# Mutating a minibinder against a Lachnospiraceae acetyltransferase

The target is a GNAT family acetyltransferase from unclassified Lachnospiraceae, possibly a single domain of it.

Target sequence: MTKREDLLSLGFYERSPYTGSDGQMRYRIAKEEDKEAGTKELVCTIWPGPYSFDHTDDTQKITFRADFSEDGMNEIITWLNQKSDDYQDNPAYGIHD

Starting binder sequence: SRKKIIKRIIKLAKKLRKALKKKGKNPDDPLFDARLDDAENSFIKSALAALEGEPDSEDAIDFAADAALAEFKKNAKRILN

Backbone model:
Amino acid sequence: MTKREDLLSLGFYERSPYTGSDGQMRYRIAKEEDKEAGTKELVCTIWPGPYSFDHTDDTQKITFRADFSEDGMNEIITWLNQKSDDYQDNPAYGIHD
Amino acid sequence: SRKKIIKRIIKLAKKLRKALKKKGKNPDDPLFDARLDDAENSFIKSALAALEGEPDSEDAIDFAADAALAEFKKNAKRILN
């Protein structure tokens, strides 16, 4: 389960993406800004581990977009927790000697 | 300010990641890159957590960075072996 305290402040996302995980589910949260359109979003991407964002095929990635706000962070957390079980029910990944 | 602290922690984390990447025997290995991500992110999270509720001072930043560095060095040892 992902909680708000597992994620960083909005001040952090103003400056840098963050990569985390919930077991075998890896995720990346980043700001996307379109100054001409006047939009600023939190963009969360998930994919199955064990590889990094850059080394994972795009067909394995799913993206959710929310406003750059605390409400947007809460939507991302809800979404991460809705998806989490899809990535954890494969004990061969975590139990292999 | 909190903005300045965040910038400093990010800058240090990137410096540590870059140093660790240079020591890797196979830097293009996708597992190695994921382990670098994990080490960098663990450092950032530990440093910023240690600063929660603390005044914005150089002494607090140094303390938080030192604590997070210990965790980073542990991860680096595992990654390079």

Every structure and outcome here is a model's prediction, not a laboratory measurement.

## Design 1: I6S

Is this binder improved by I6S? It appears not; predicted binding worsens.

In the binder's first helix, I6 rests against the target's G11 and F12. The shorter, polar serine only grazes them. Binder I10 gains a contact with target R15, but that apparently cannot make up for the lost hydrophobic cover over the phenylalanine ring. The starting binder remains the parent sequence.

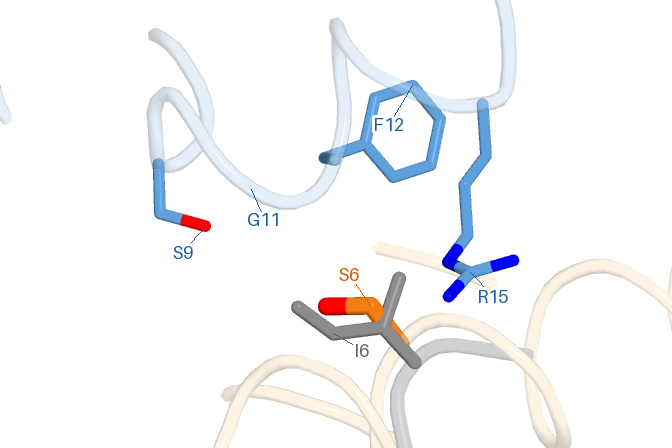
I6S beside target S9, G11, F12 and R15, with the old side chain gray, the new one orange and target residues blue. Throughout, dashed lines are the polar contacts of just the one model drawn; only those that persist from model to model count as bonds in the text.

## Design 2: N41S

What is N41S likely to do to binding? Likely enhance it.

N41, in the binder's second helix, lies against target Y18 and T19 and hydrogen-bonds to the T19 backbone. Serine keeps that bond and the Y18 contact while giving up the packing against T19. Binder I10 also meets target R15. A smaller side chain that still makes the hydrogen bond may let the helix sit more comfortably against this target strand. N41S joins the parent sequence.

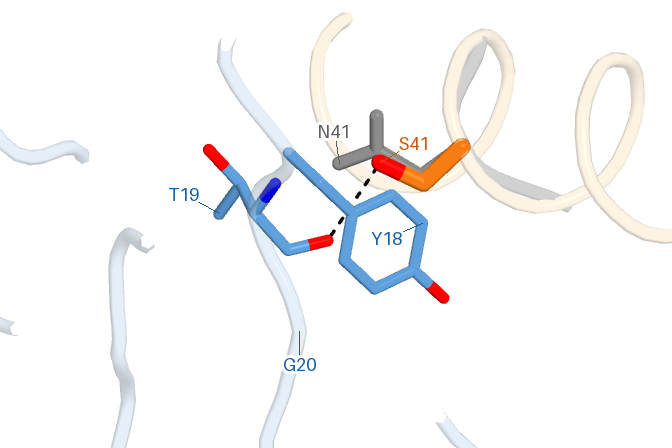
N41S with target Y18, T19 and G20.

## Design 3: K3A

What would you expect from applying K3A to the binder? Expect roughly unchanged binding.

K3, near the start of the first helix, leans on target R15, placing two positive charges close together. Alanine removes the repulsion along with most of the contact, while binder K7 comes to rest against R15. These effects may cancel. The parent sequence keeps K3.

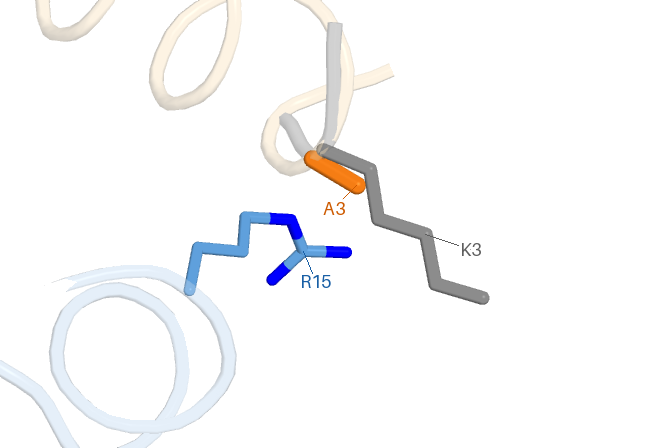
K3A with target R15.

## Design 4: L31F

Can the L31F variant out-bind the parent sequence? No, it is predicted to tie.

L31, early in the second helix, sits against P50 and Y51 in a target loop. Phenylalanine touches the same pair, and binder D33 adds a contact with target S52. Proline and tyrosine rings make good partners for either hydrophobic side chain, so the larger one seems to offer nothing extra. L31 stays.

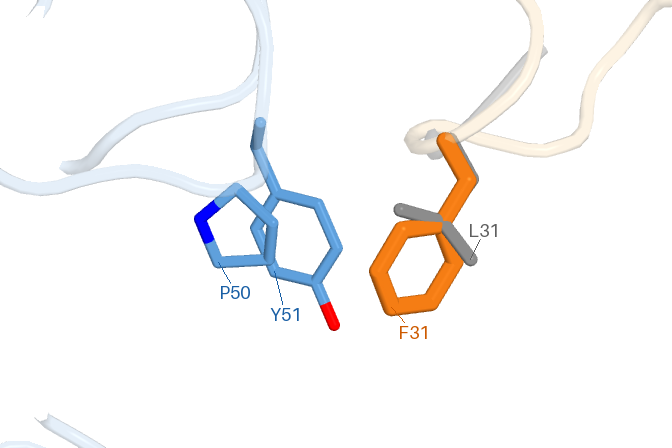
L31F with target P50 and Y51.

## Design 5: K7R

If we introduce K7R, does binding go down? No, it holds steady in the prediction.

In the parent sequence, K7 of the first helix only brushes target R15. Arginine brings its positive charge near that residue, and binder D33 again picks up contact with target S52. Trading one cation for another offers R15 no complementary charge, which may be why little changes. The mutation is not kept.

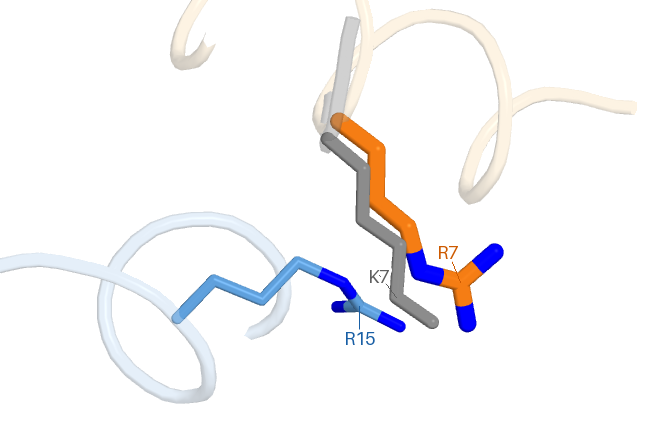
K7R with target R15.

## Design 6: L31I and A34G

Is the binder improved by L31I together with A34G? It appears not; modelled binding weakens.

Both positions lie in the second helix. Isoleucine at 31 keeps the contact with target Y51 but loses P50. Glycine at 34 gives up alanine's contacts with target Y51 and S52, and its backbone hydrogen-bonds to target R26. Elsewhere, binder D33 meets target S52 and binder L48 meets target L8.

Thinner packing against the target loop could explain the decline, as could glycine's tendency to loosen helices. Neither mutation is tested alone, so their shares are unknown, and both are dropped.

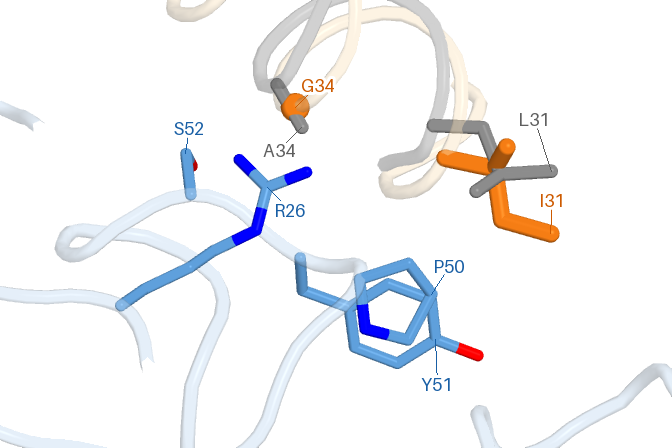
L31I and A34G with target R26, P50, Y51 and S52.

## Design 7: D38W

What is D38W likely to do to binding? Likely diminish it.

From the middle of the second helix, D38 forms a salt bridge with target R26. Tryptophan has no negative charge to offer and finds no lasting contact of its own. Binder A34 also loses target S52, although binder L48 gains target L8. The broken charge pair is the most plausible cause, and D38 stays.

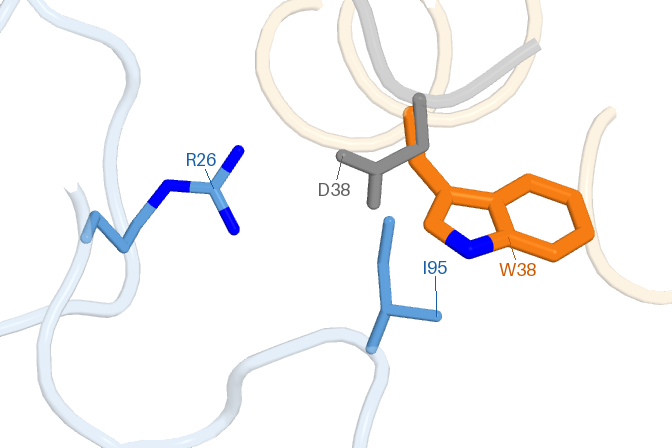
D38W with target R26 and I95.

## Design 8: D37P

What would you expect if D37P were introduced? Expect much weaker binding, most likely.

Binder D37 lies against target T19. With proline here, the model cannot place the binder on the target with confidence, so there are no new contacts to interpret. Proline lacks the backbone NH needed for helical hydrogen bonding, and it probably distorts the second helix, which supplies much of the interface. The parent sequence is unchanged.

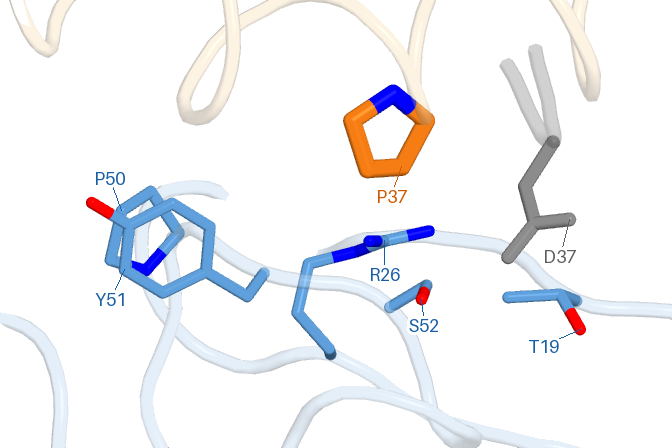
D37P with target T19, R26, P50, Y51 and S52.

## Design 9: K45H

Can the K45H variant out-bind the parent sequence? Yes, the prediction says it can.

K45, farther along the second helix, deals only with target D6, through packing, a salt bridge and a hydrogen bond to its backbone. Histidine gives up the salt bridge, hydrogen-bonds to the backbone of target E5 instead, and nestles against both D6 and L8. Binder S41 gains another hydrogen bond to target T19 and binder D33 touches target S52, while binder I10 loses target R15.

A compact ring that combines packing with hydrogen bonding seems to suit this spot better than a flexible charge. K45H is carried forward alongside N41S.

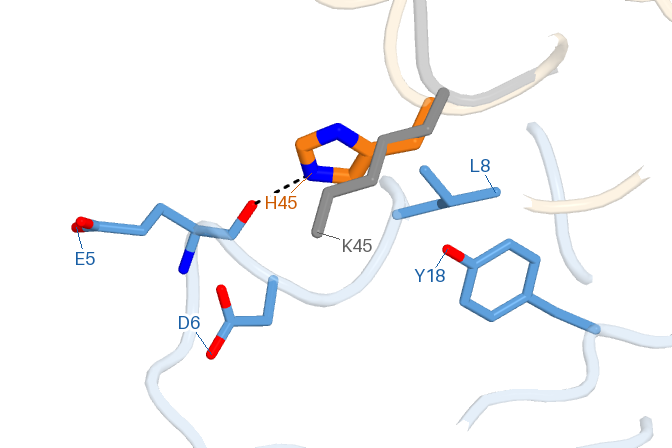
K45H with target E5, D6, L8 and Y18.

## Design 10: D33M

If we introduce D33M, does binding drop? No, it is computed to stay about level.

D33, in the second helix, hydrogen-bonds to target S52 and touches both S52 and H55, but it also sits near the negative charge of target D54. Methionine keeps only the H55 contact, and binder L31 loses target P50. Relief from repulsion may offset the lost interactions. The parent sequence retains D33.

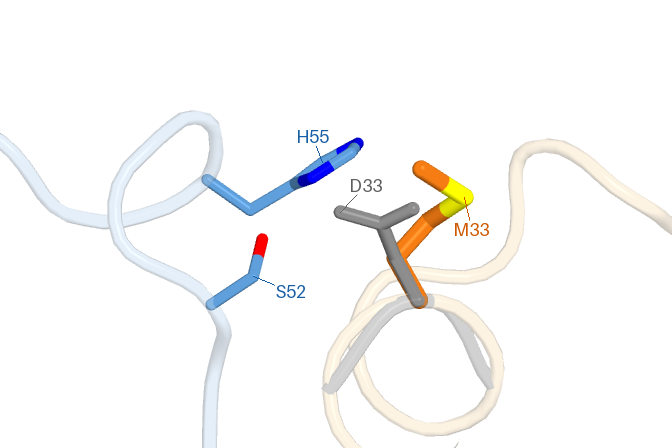
D33M with target S52 and H55.

## Design 11: I6Q

Is the binder improved by I6Q? It appears not; predicted binding worsens sharply.

Glutamine at this first-helix position still touches target F12 and adds a hydrogen bond to target S9, but it loses isoleucine's contact with G11. Binder I10 regains target R15. As with serine, a polar side chain fares poorly here, suggesting that the patch favors a hydrophobic partner even when a hydrogen bond is available. I6 stays.

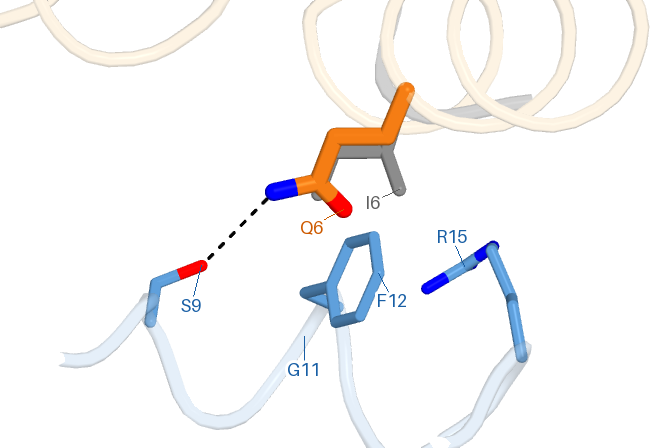
I6Q with target S9, G11, F12 and R15.

## Design 12: D37H and A49T

What are D37H and A49T together likely to do to binding? Likely strengthen it.

Both sit in the second helix. D37 now only skims target T19 and S52, and histidine skims S52 alone. Position 49 has no persistent target contact as either alanine or threonine. Binder D33 and A34 lose their packing against target S52, and D33 is no longer close to target D54.

The contacts do not clearly explain the gain. Less repulsion near D54 might help, but neither mutation can be credited alone. Both enter the parent sequence.

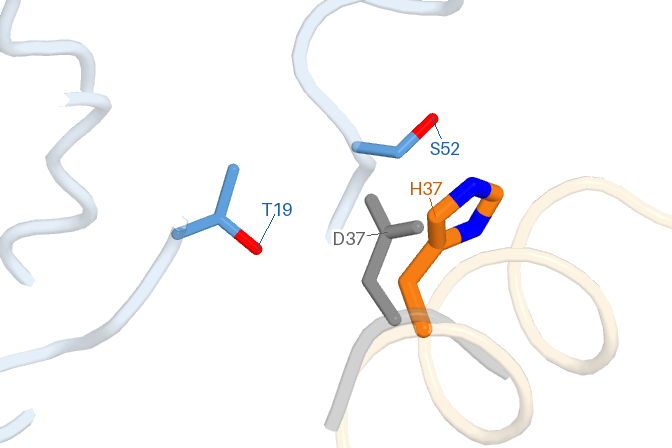
D37H with target T19 and S52.

## Design 13: S41K

What would you expect from applying S41K? Expect far weaker binding, probably.

Binder S41 tucks against target Y18 and hydrogen-bonds to both the backbone and the side chain of T19. With lysine, the model finds no reliable binding arrangement. Serine outperforms asparagine here, and the long, charged lysine does badly, which suggests there is little room between the second helix and the target strand. S41 is retained.

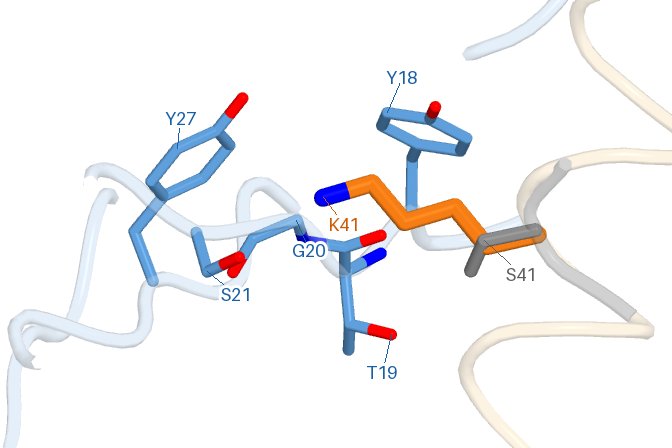
S41K laid onto the earlier design's pose, with target Y18, T19, G20, S21 and Y27.

## Design 14: K3A

Can K3A out-bind the parent sequence now that it includes K45H, D37H and A49T? No, the model has them about even.

As in design 3, shortening this first-helix lysine removes a like charge beside target R15 and most of the contact with it. This time binder K7 gains nothing, so the tie does not seem to depend on a neighbor filling in. K3 stays.

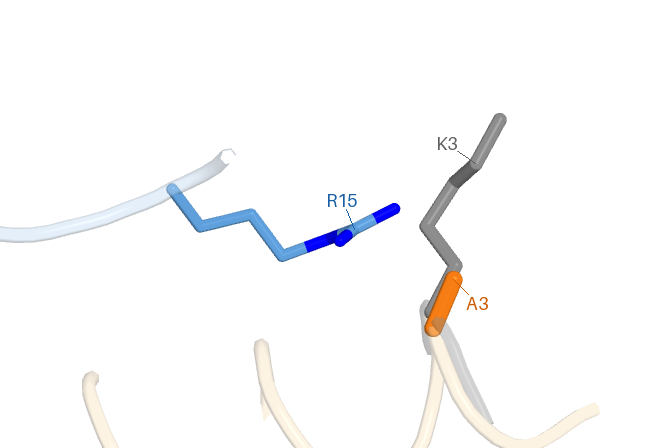
K3A with target R15.

## Design 15: N26D

If we introduce N26D, does binding fall? No, it is expected to hold steady.

Binder position 26 lies in the loop between the first two helices, and neither asparagine nor aspartate engages the target consistently. The added negative charge seems to have no partner to attract or repel across the interface. The mutation is left out.

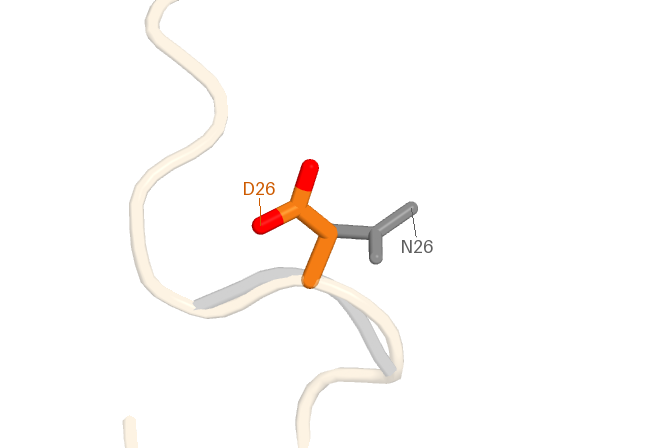
N26D, with no target residue close enough to be drawn.

## Design 16: K3A and D59A

Is the binder improved by K3A combined with D59A? It appears not; predicted binding is far worse.

The binder shifts on the target, and A3 in its first helix has none of lysine's contact with target R15. Position 59, in the third helix, makes no stable target contact before or after.

K3A alone changes little, so suspicion falls on D59A or on the combination. D59 might help stabilize the binder's own fold, but the interface contacts do not show the cause. Neither mutation is kept.

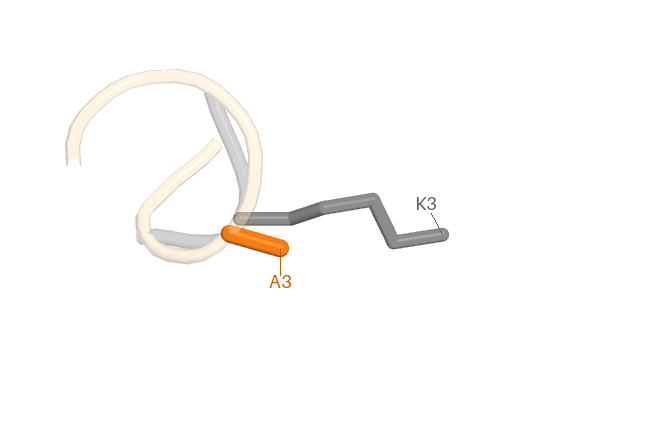
K3A with the old binder laid onto the new pose, and no target residue close enough to be drawn.

## Design 17: I5V

What is I5V likely to do to binding? Likely nothing.

Unlike its neighbor I6, binder I5 in the first helix makes no sustained contact with the target, and neither does valine. This conservative trim of one carbon presumably leaves the binding surface intact. The parent sequence keeps I5.

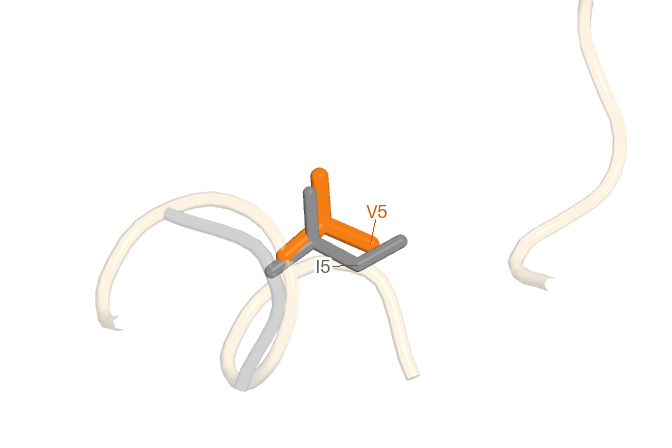
I5V, with no target residue close enough to be drawn.

## The resulting binder

The best binder is design 12, carrying D37H, N41S, K45H and A49T. Its predicted binding is far better than the starting binder's, and the model is confident in its interface.

Final sequence: SRKKIIKRIIKLAKKLRKALKKKGKNPDDPLFDARLHDAESSFIHSALTALEGEPDSEDAIDFAADAALAEFKKNAKRILN

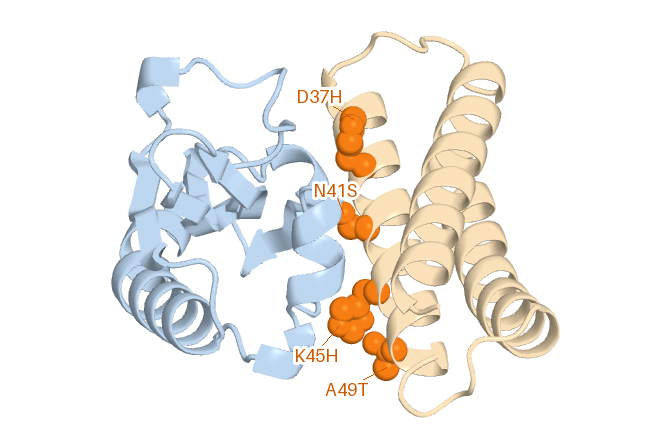
The whole final complex, with the target pale blue, the binder pale orange and side chains that differ from the start shown as orange spheres.

## What this target wants from a binder

The predictions favor hydrophobic cover over target F12, supplied by binder I6, I10, I44 and L48. Only position 6 is probed, and both polar replacements there fare worse than isoleucine.

Along the binder's second helix, they favor an acidic residue at 38 to pair with target R26, a small hydrogen-bonding serine at 41 against target Y18 and T19, and histidine at 45 against target E5, D6 and L8. H37 and T49 are favored as a pair, for uncertain reasons.

Binder P30, L31, D33 and A34 cover the target loop from P50 to H55. Position 31 accepts leucine or phenylalanine, and position 33 accepts aspartate or methionine. Near target R15, the single mutations tried at binder positions 3 and 7 make little predicted difference.

The predictions argue against proline at 37, tryptophan at 38 and lysine at 41, and against the pairs L31I with A34G and K3A with D59A.